# A minibinder against a bacterial plasmid maintenance system killer protein

The starting design was a helical minibinder of 79 residues that laid its first helix across the target, a bacterial plasmid maintenance system killer protein.

Target sequence: MLVEFRSKKLEKCYREAKAASRAFGDVIGKKYIQRINIIKQTRNLDELQSLPGLRCHPLSGDRKGQYAVNLNGFYRLIFSLKDDVLEIVLIEEVSKHYGD

Starting binder sequence: SLSPDLRRLGELLFLVAQHFLNHGDSDAEADAGLRRYAEKAVPDERDRATVFALIGPILRAVRAGASLEEMDRYLRSVQ

In the middle of the interface, binder residues L12, L15, V16 and F20, joined by Y37 from helix 2, covered a largely nonpolar target patch around I38, L51 and P52. At one end, binder R8 and E11 met target Q41, with R8 also reaching target R43 and E47. At the other, binder H19 and H23 hydrogen-bonded to target R35 and K31, respectively.

All structures and outcomes here were predicted by computer, and none was measured at the bench. Each trial was built on and compared with the best design up to that point, called the reference.

## The middle of helix 1 and its neighbors

Trial 1 made the substitution H19T. The histidine had hydrogen-bonded to target R35 and the backbone of G53 while resting against G53 and L54. The change was computed to be strongly favorable, and this variant became the reference. The threonine only grazed target Q34, R35, I38 and L54, and the backbone of binder R8 lost a hydrogen bond to target Q41. The contacts do not explain the gain, though a compact side chain may have let the helix sit more comfortably than the ring did.

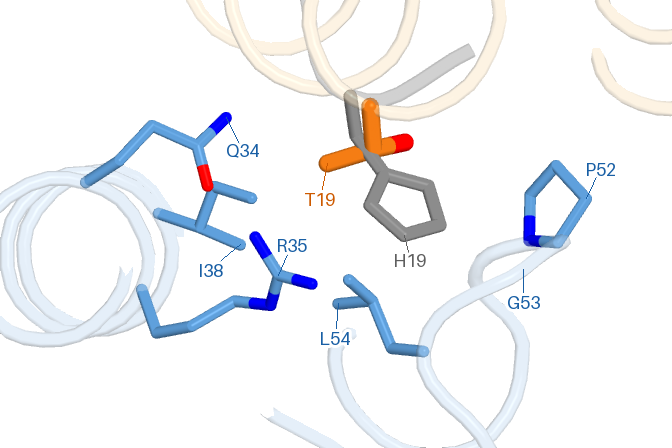
H19T near target Q34, R35, I38, P52, G53 and L54, with the old side chain in gray, the new one in orange and target residues in blue. Dashes in these pictures mark polar contacts in a single prediction; the text goes by what most predictions agree on, which may be fewer bonds.

Trial 2 introduced L12N, at a leucine nestled among target Q41, T42, E47 and L51. The computed outcome was very unfavorable. The binder could no longer be placed reliably, so there were no new contacts to read. Asparagine is close to leucine in size, which suggests that the cost lay in burying a polar amide.

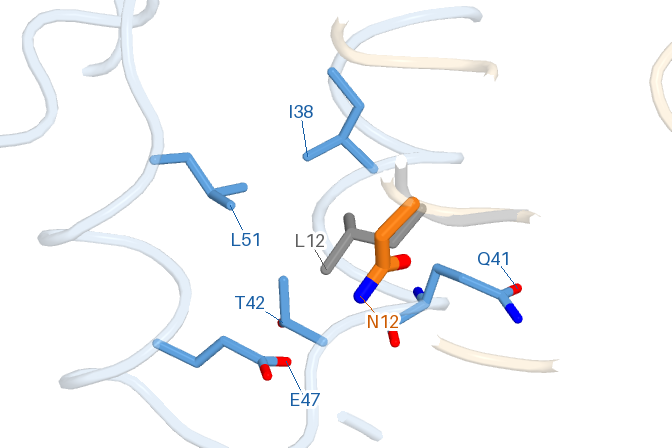
L12N, superimposed on the earlier design's pose, with target I38, Q41, T42, E47 and L51.

Trial 3 combined two substitutions, T19N/F52Y. Binder T19 had lightly brushed target Q34, R35, I38 and L54, whereas binder F52, on helix 3, had no consistent contact with the target. The pair was computed to be unfavorable and was dropped. N19 hydrogen-bonded to target Q34 and R35, binder Y52 still found no regular partner, and binder L12 gained contact with target I38. This trial alone could not apportion the loss.

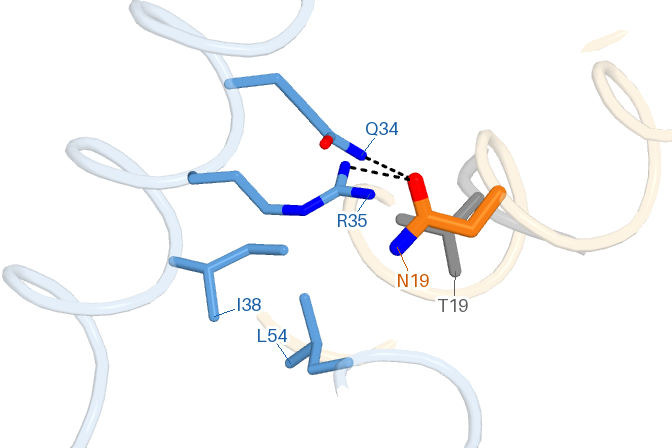
T19N beside target Q34, R35, I38 and L54.

Trial 4 made T19N by itself, replacing the same loosely engaged threonine. It too was computed to be unfavorable, so the asparagine was enough to cause a loss, and T19 stayed. N19 did form a hydrogen bond to target R35. Such a bond may earn little when both partners must give up water to make it.

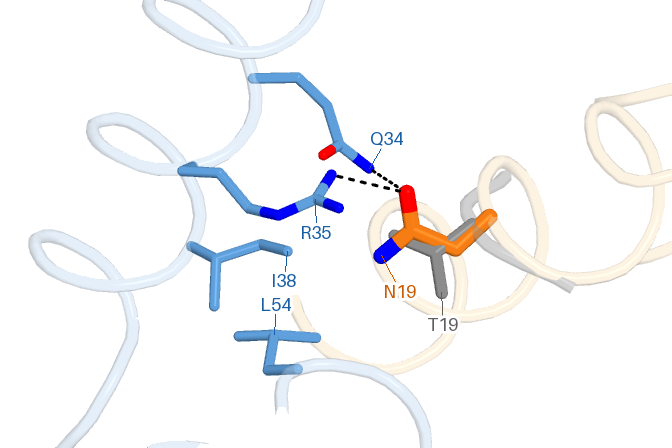
T19N as a single substitution, with target Q34, R35, I38 and L54.

In trial 5, V16K replaced the valine that lay against target L51 and P52. The prediction was heavily unfavorable, and it yielded no trustworthy binding arrangement. Most likely the charged lysine could be neither paired nor hydrated on that nonpolar surface.

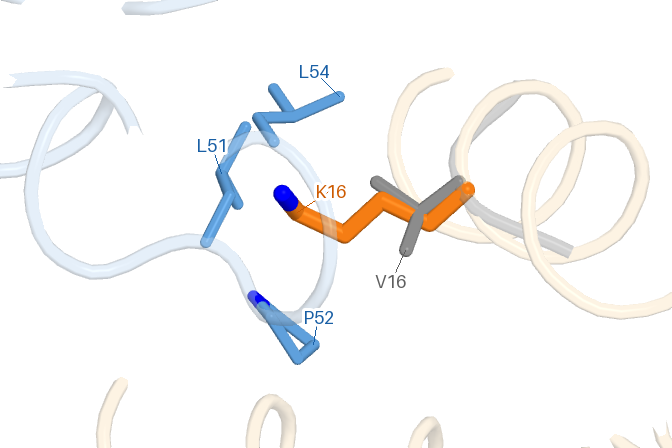
V16K, overlaid on the earlier design's pose, with target L51, P52 and L54.

Trial 6, Q18N, shortened a side chain that only skimmed target Q34. This was computed to be unfavorable, leaving the reference unchanged. N18 skimmed Q34 as well, but the backbone of binder L15 lost its hydrogen bond to that residue, while the backbone of binder R8 regained one to target Q41. The exchange hints at a small shift of the helix, although the cause of the loss remained unclear.

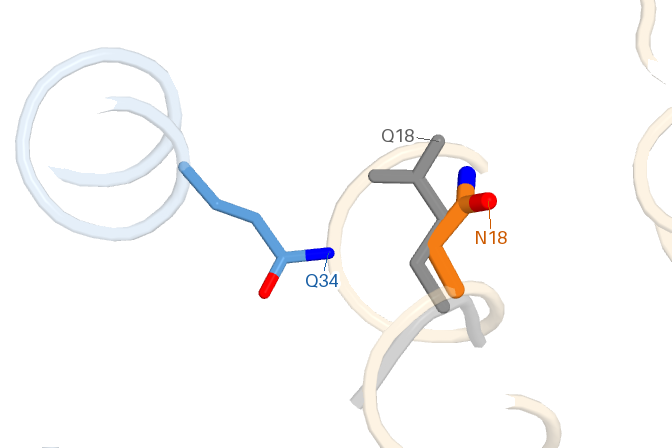
Q18N next to target Q34.

Trial 7 made L12Y/Y37Q. Binder L12 had contacted target Q41, T42, E47 and L51, and binder Y37 had covered target S50, L51 and P52. Together the substitutions were computed to be highly unfavorable, and the binder's position became uncertain. A tyrosine may have been too bulky at position 12, or a glutamine too polar to stand in for the ring at 37, but neither was tested alone.

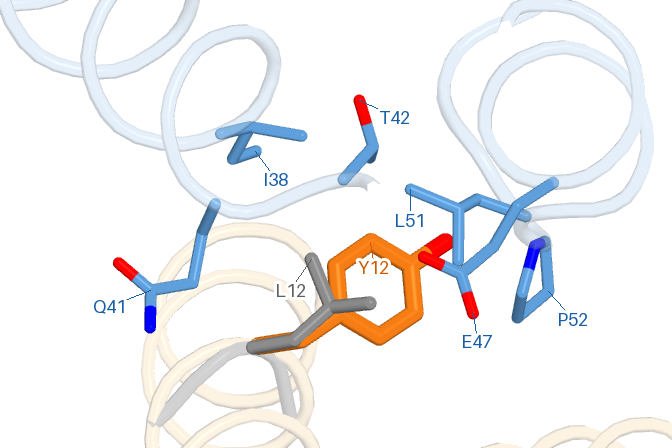
L12Y, placed on the earlier design's pose, with target I38, Q41, T42, E47, L51 and P52.

## The end of helix 1 near target K31 and R35

Trial 8 introduced N22E where the asparagine had made no lasting contact with the target. The result was computed to be favorable, and E22 joined T19 in the reference. The glutamate lay against target K31 and formed a salt bridge with R35. Its extra length and negative charge probably let it engage a basic patch that the asparagine had left unused.

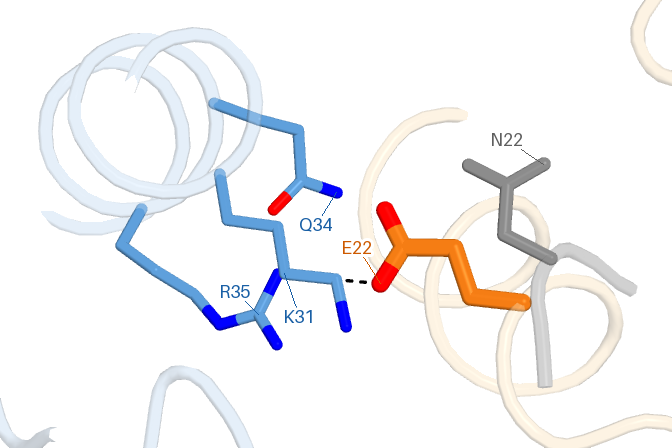
N22E with target K31, Q34 and R35.

Trial 9 reversed that charge with E22K, replacing the partner of target K31 and R35. The reversal was computed to be strongly unfavorable, so E22 was retained. The lysine made only glancing contact with target Q34. Read with the preceding trial, this pointed to electrostatics, since an acid did better than a neutral amide and a base was presumably repelled.

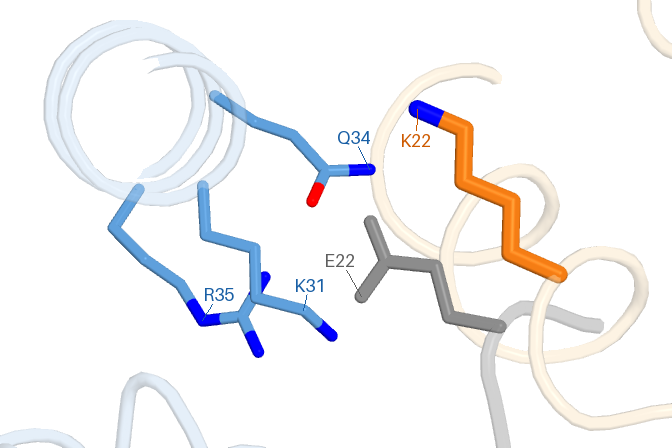
E22K with target K31, Q34 and R35.

## The target loop at L51 and P52

Trial 10, V16L, enlarged the valine that touched target L51 and P52. The computed effect was about neutral, and the reference kept its valine. L16 contacted only L51. Binder R8 and E11 gained packing against target Q41, as did binder L68 against target N37, while binder L12 lost target T42 and E47 and binder L15 lost target Q41. These gains and losses may have roughly cancelled.

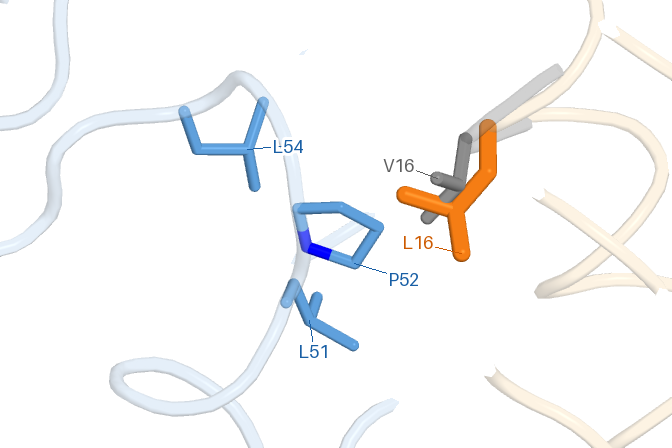
V16L beside target L51, P52 and L54.

In trial 11, F20R replaced the ring that rested on target P52. This came out as very unfavorable in the computation and was not kept. The arginine still touched P52, and binder E22 added a salt bridge to target K31, though binder L15 lost contact with target Q41. Aromatic rings stack well on proline, and a flexible, charged chain was probably a poor replacement even where it reached the same spot.

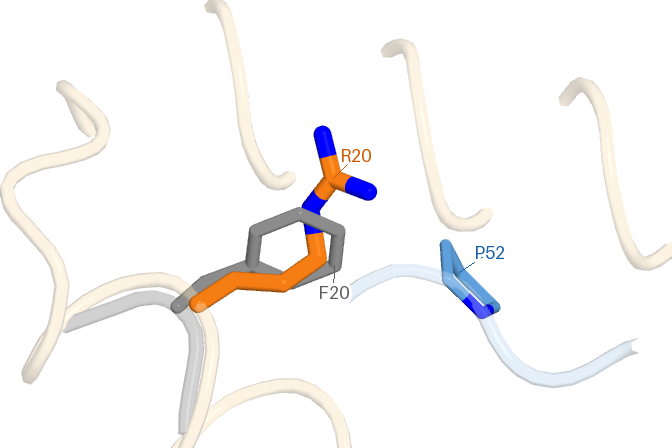
F20R with target P52.

## The start of helix 1 near target Q41

Trial 12 made R8A. The arginine had hydrogen-bonded to the backbone of target Q41, formed a salt bridge with E47 and lain against R43 despite their like charges. Truncating it was computed to be highly unfavorable. The alanine scarcely reached Q41, and the salt bridge between binder D5 and target R43 disappeared. Binder L12 lost target E47, while binder Y37 traded its contact with target S50 for a hydrogen bond to E47. R8, which stayed in the reference, seemed to organize this whole end of the interface.

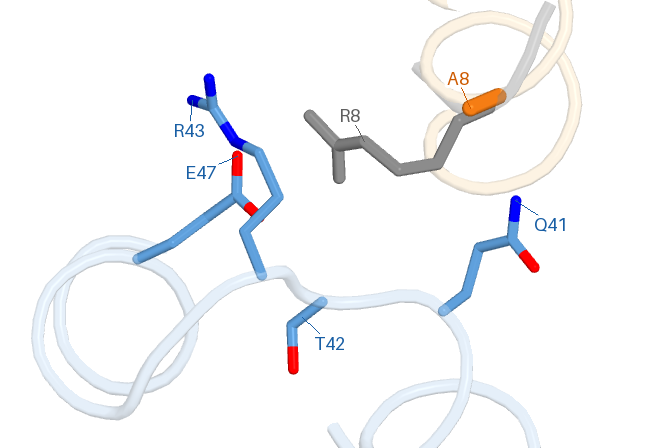
R8A with target Q41, T42, R43 and E47.

Trial 13 made E11A, at a glutamate that hydrogen-bonded to target Q41. It was computed to be favorable, and A11 was carried forward. The alanine packed against Q41, as binder R8 now did, and binder L68 on helix 4 reached target N37. Alanine's preference for helices and the removal of a charge from the interface rim may have outweighed the lost hydrogen bond.

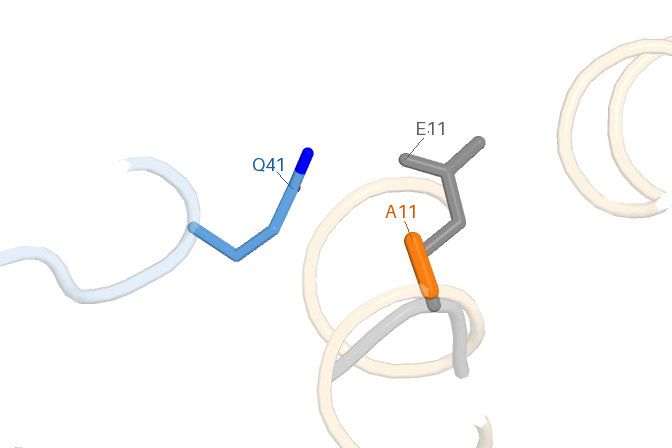
E11A next to target Q41.

Trial 14 introduced R8N, at the arginine that engaged target Q41, R43 and E47. The computed result was strongly unfavorable, and R8 again remained. N8 made only a hydrogen bond from its backbone to Q41. Elsewhere, binder L12 lost contact with target I38, and binder L68 with target N37. Like alanine, asparagine apparently lacked the reach and charge to link the target's Q41 backbone with E47.

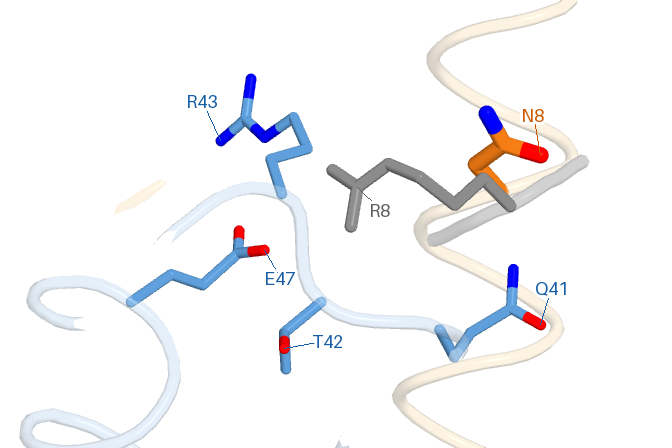
R8N with target Q41, T42, R43 and E47.

## Helix 1 between target Q34 and P52

In trial 15, T19Q replaced a threonine that, in the current reference, hydrogen-bonded to target Q34. The substitution was computed to be unfavorable and was set aside. The glutamine made only faint contact with target Q34, R35 and I38. Binder E22 lost both its packing against target K31 and its salt bridge to R35, and binder A11 lost target Q41. Histidine, asparagine and glutamine had all fared worse than threonine, suggesting that the site suited a small, branched side chain.

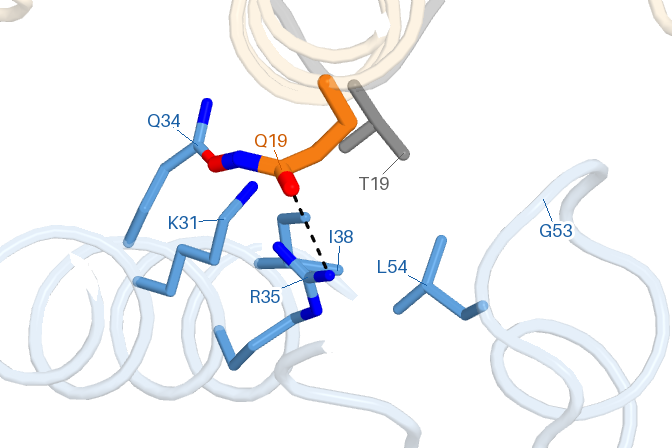
T19Q among target K31, Q34, R35, I38, G53 and L54.

Trial 16 made V16L/L21F. Binder V16 lay against target L51 and P52, while binder L21 had no persistent contact with the target. The pair was computed to be favorable, and both substitutions were kept. L16 touched L51 and P52, and F21 found no regular target partner. Binder L12 lost target I38 and T42, and binder Y37 lost target S50, so the contacts offered no clear explanation. V16L had been neutral before E11A was present, and L21F was never tried alone, so neither could be given the credit.

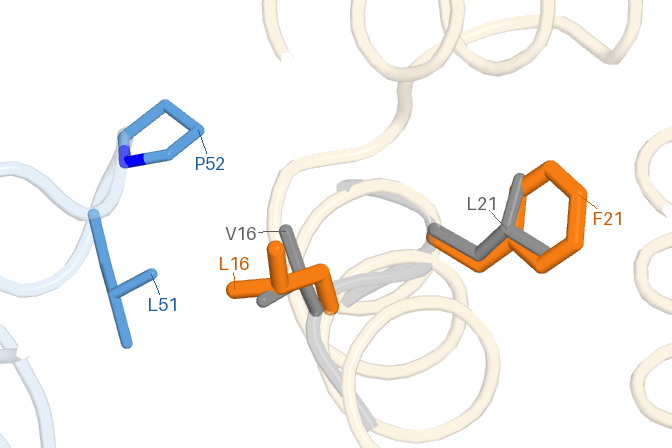
V16L/L21F with target L51 and P52.

## The whole interface

The best design overall carried E11A/V16L/H19T/L21F/N22E. It was computed to be far more favorable than the start, and its interface was predicted with confidence.

Final binder sequence: SLSPDLRRLGALLFLLAQTFFEHGDSDAEADAGLRRYAEKAVPDERDRATVFALIGPILRAVRAGASLEEMDRYLRSVQ

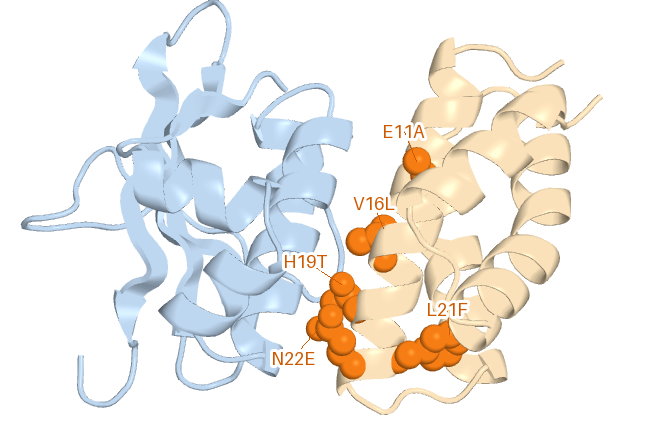
The final complex, with the target in pale blue, the binder in pale orange and the side chains that differ from the start as orange spheres.

The predictions favored a binder helix with a nonpolar center. That meant leucines at 12 and 15 over the target surface around I38, Q41 and L51, valine or leucine at 16, and aromatic rings at 20 and 37 against target P52. The case for L15 rested on contacts alone, and Y37 was never changed by itself.

Complementary charges flanked this center. Binder R8 reached target E47 and the Q41 backbone, with binder D5 pairing with target R43 nearby, and binder E22 met target K31 and R35. Between them, the predictions preferred alanine at 11 against target Q41, and glutamine at 18 and compact threonine at 19 beside target Q34.

The changes to avoid in the binder were polar or charged residues at 12, 16 or 20, a short side chain at 8, a positive charge at 22, and histidine or an amide at 19, even where these offered additional hydrogen bonds.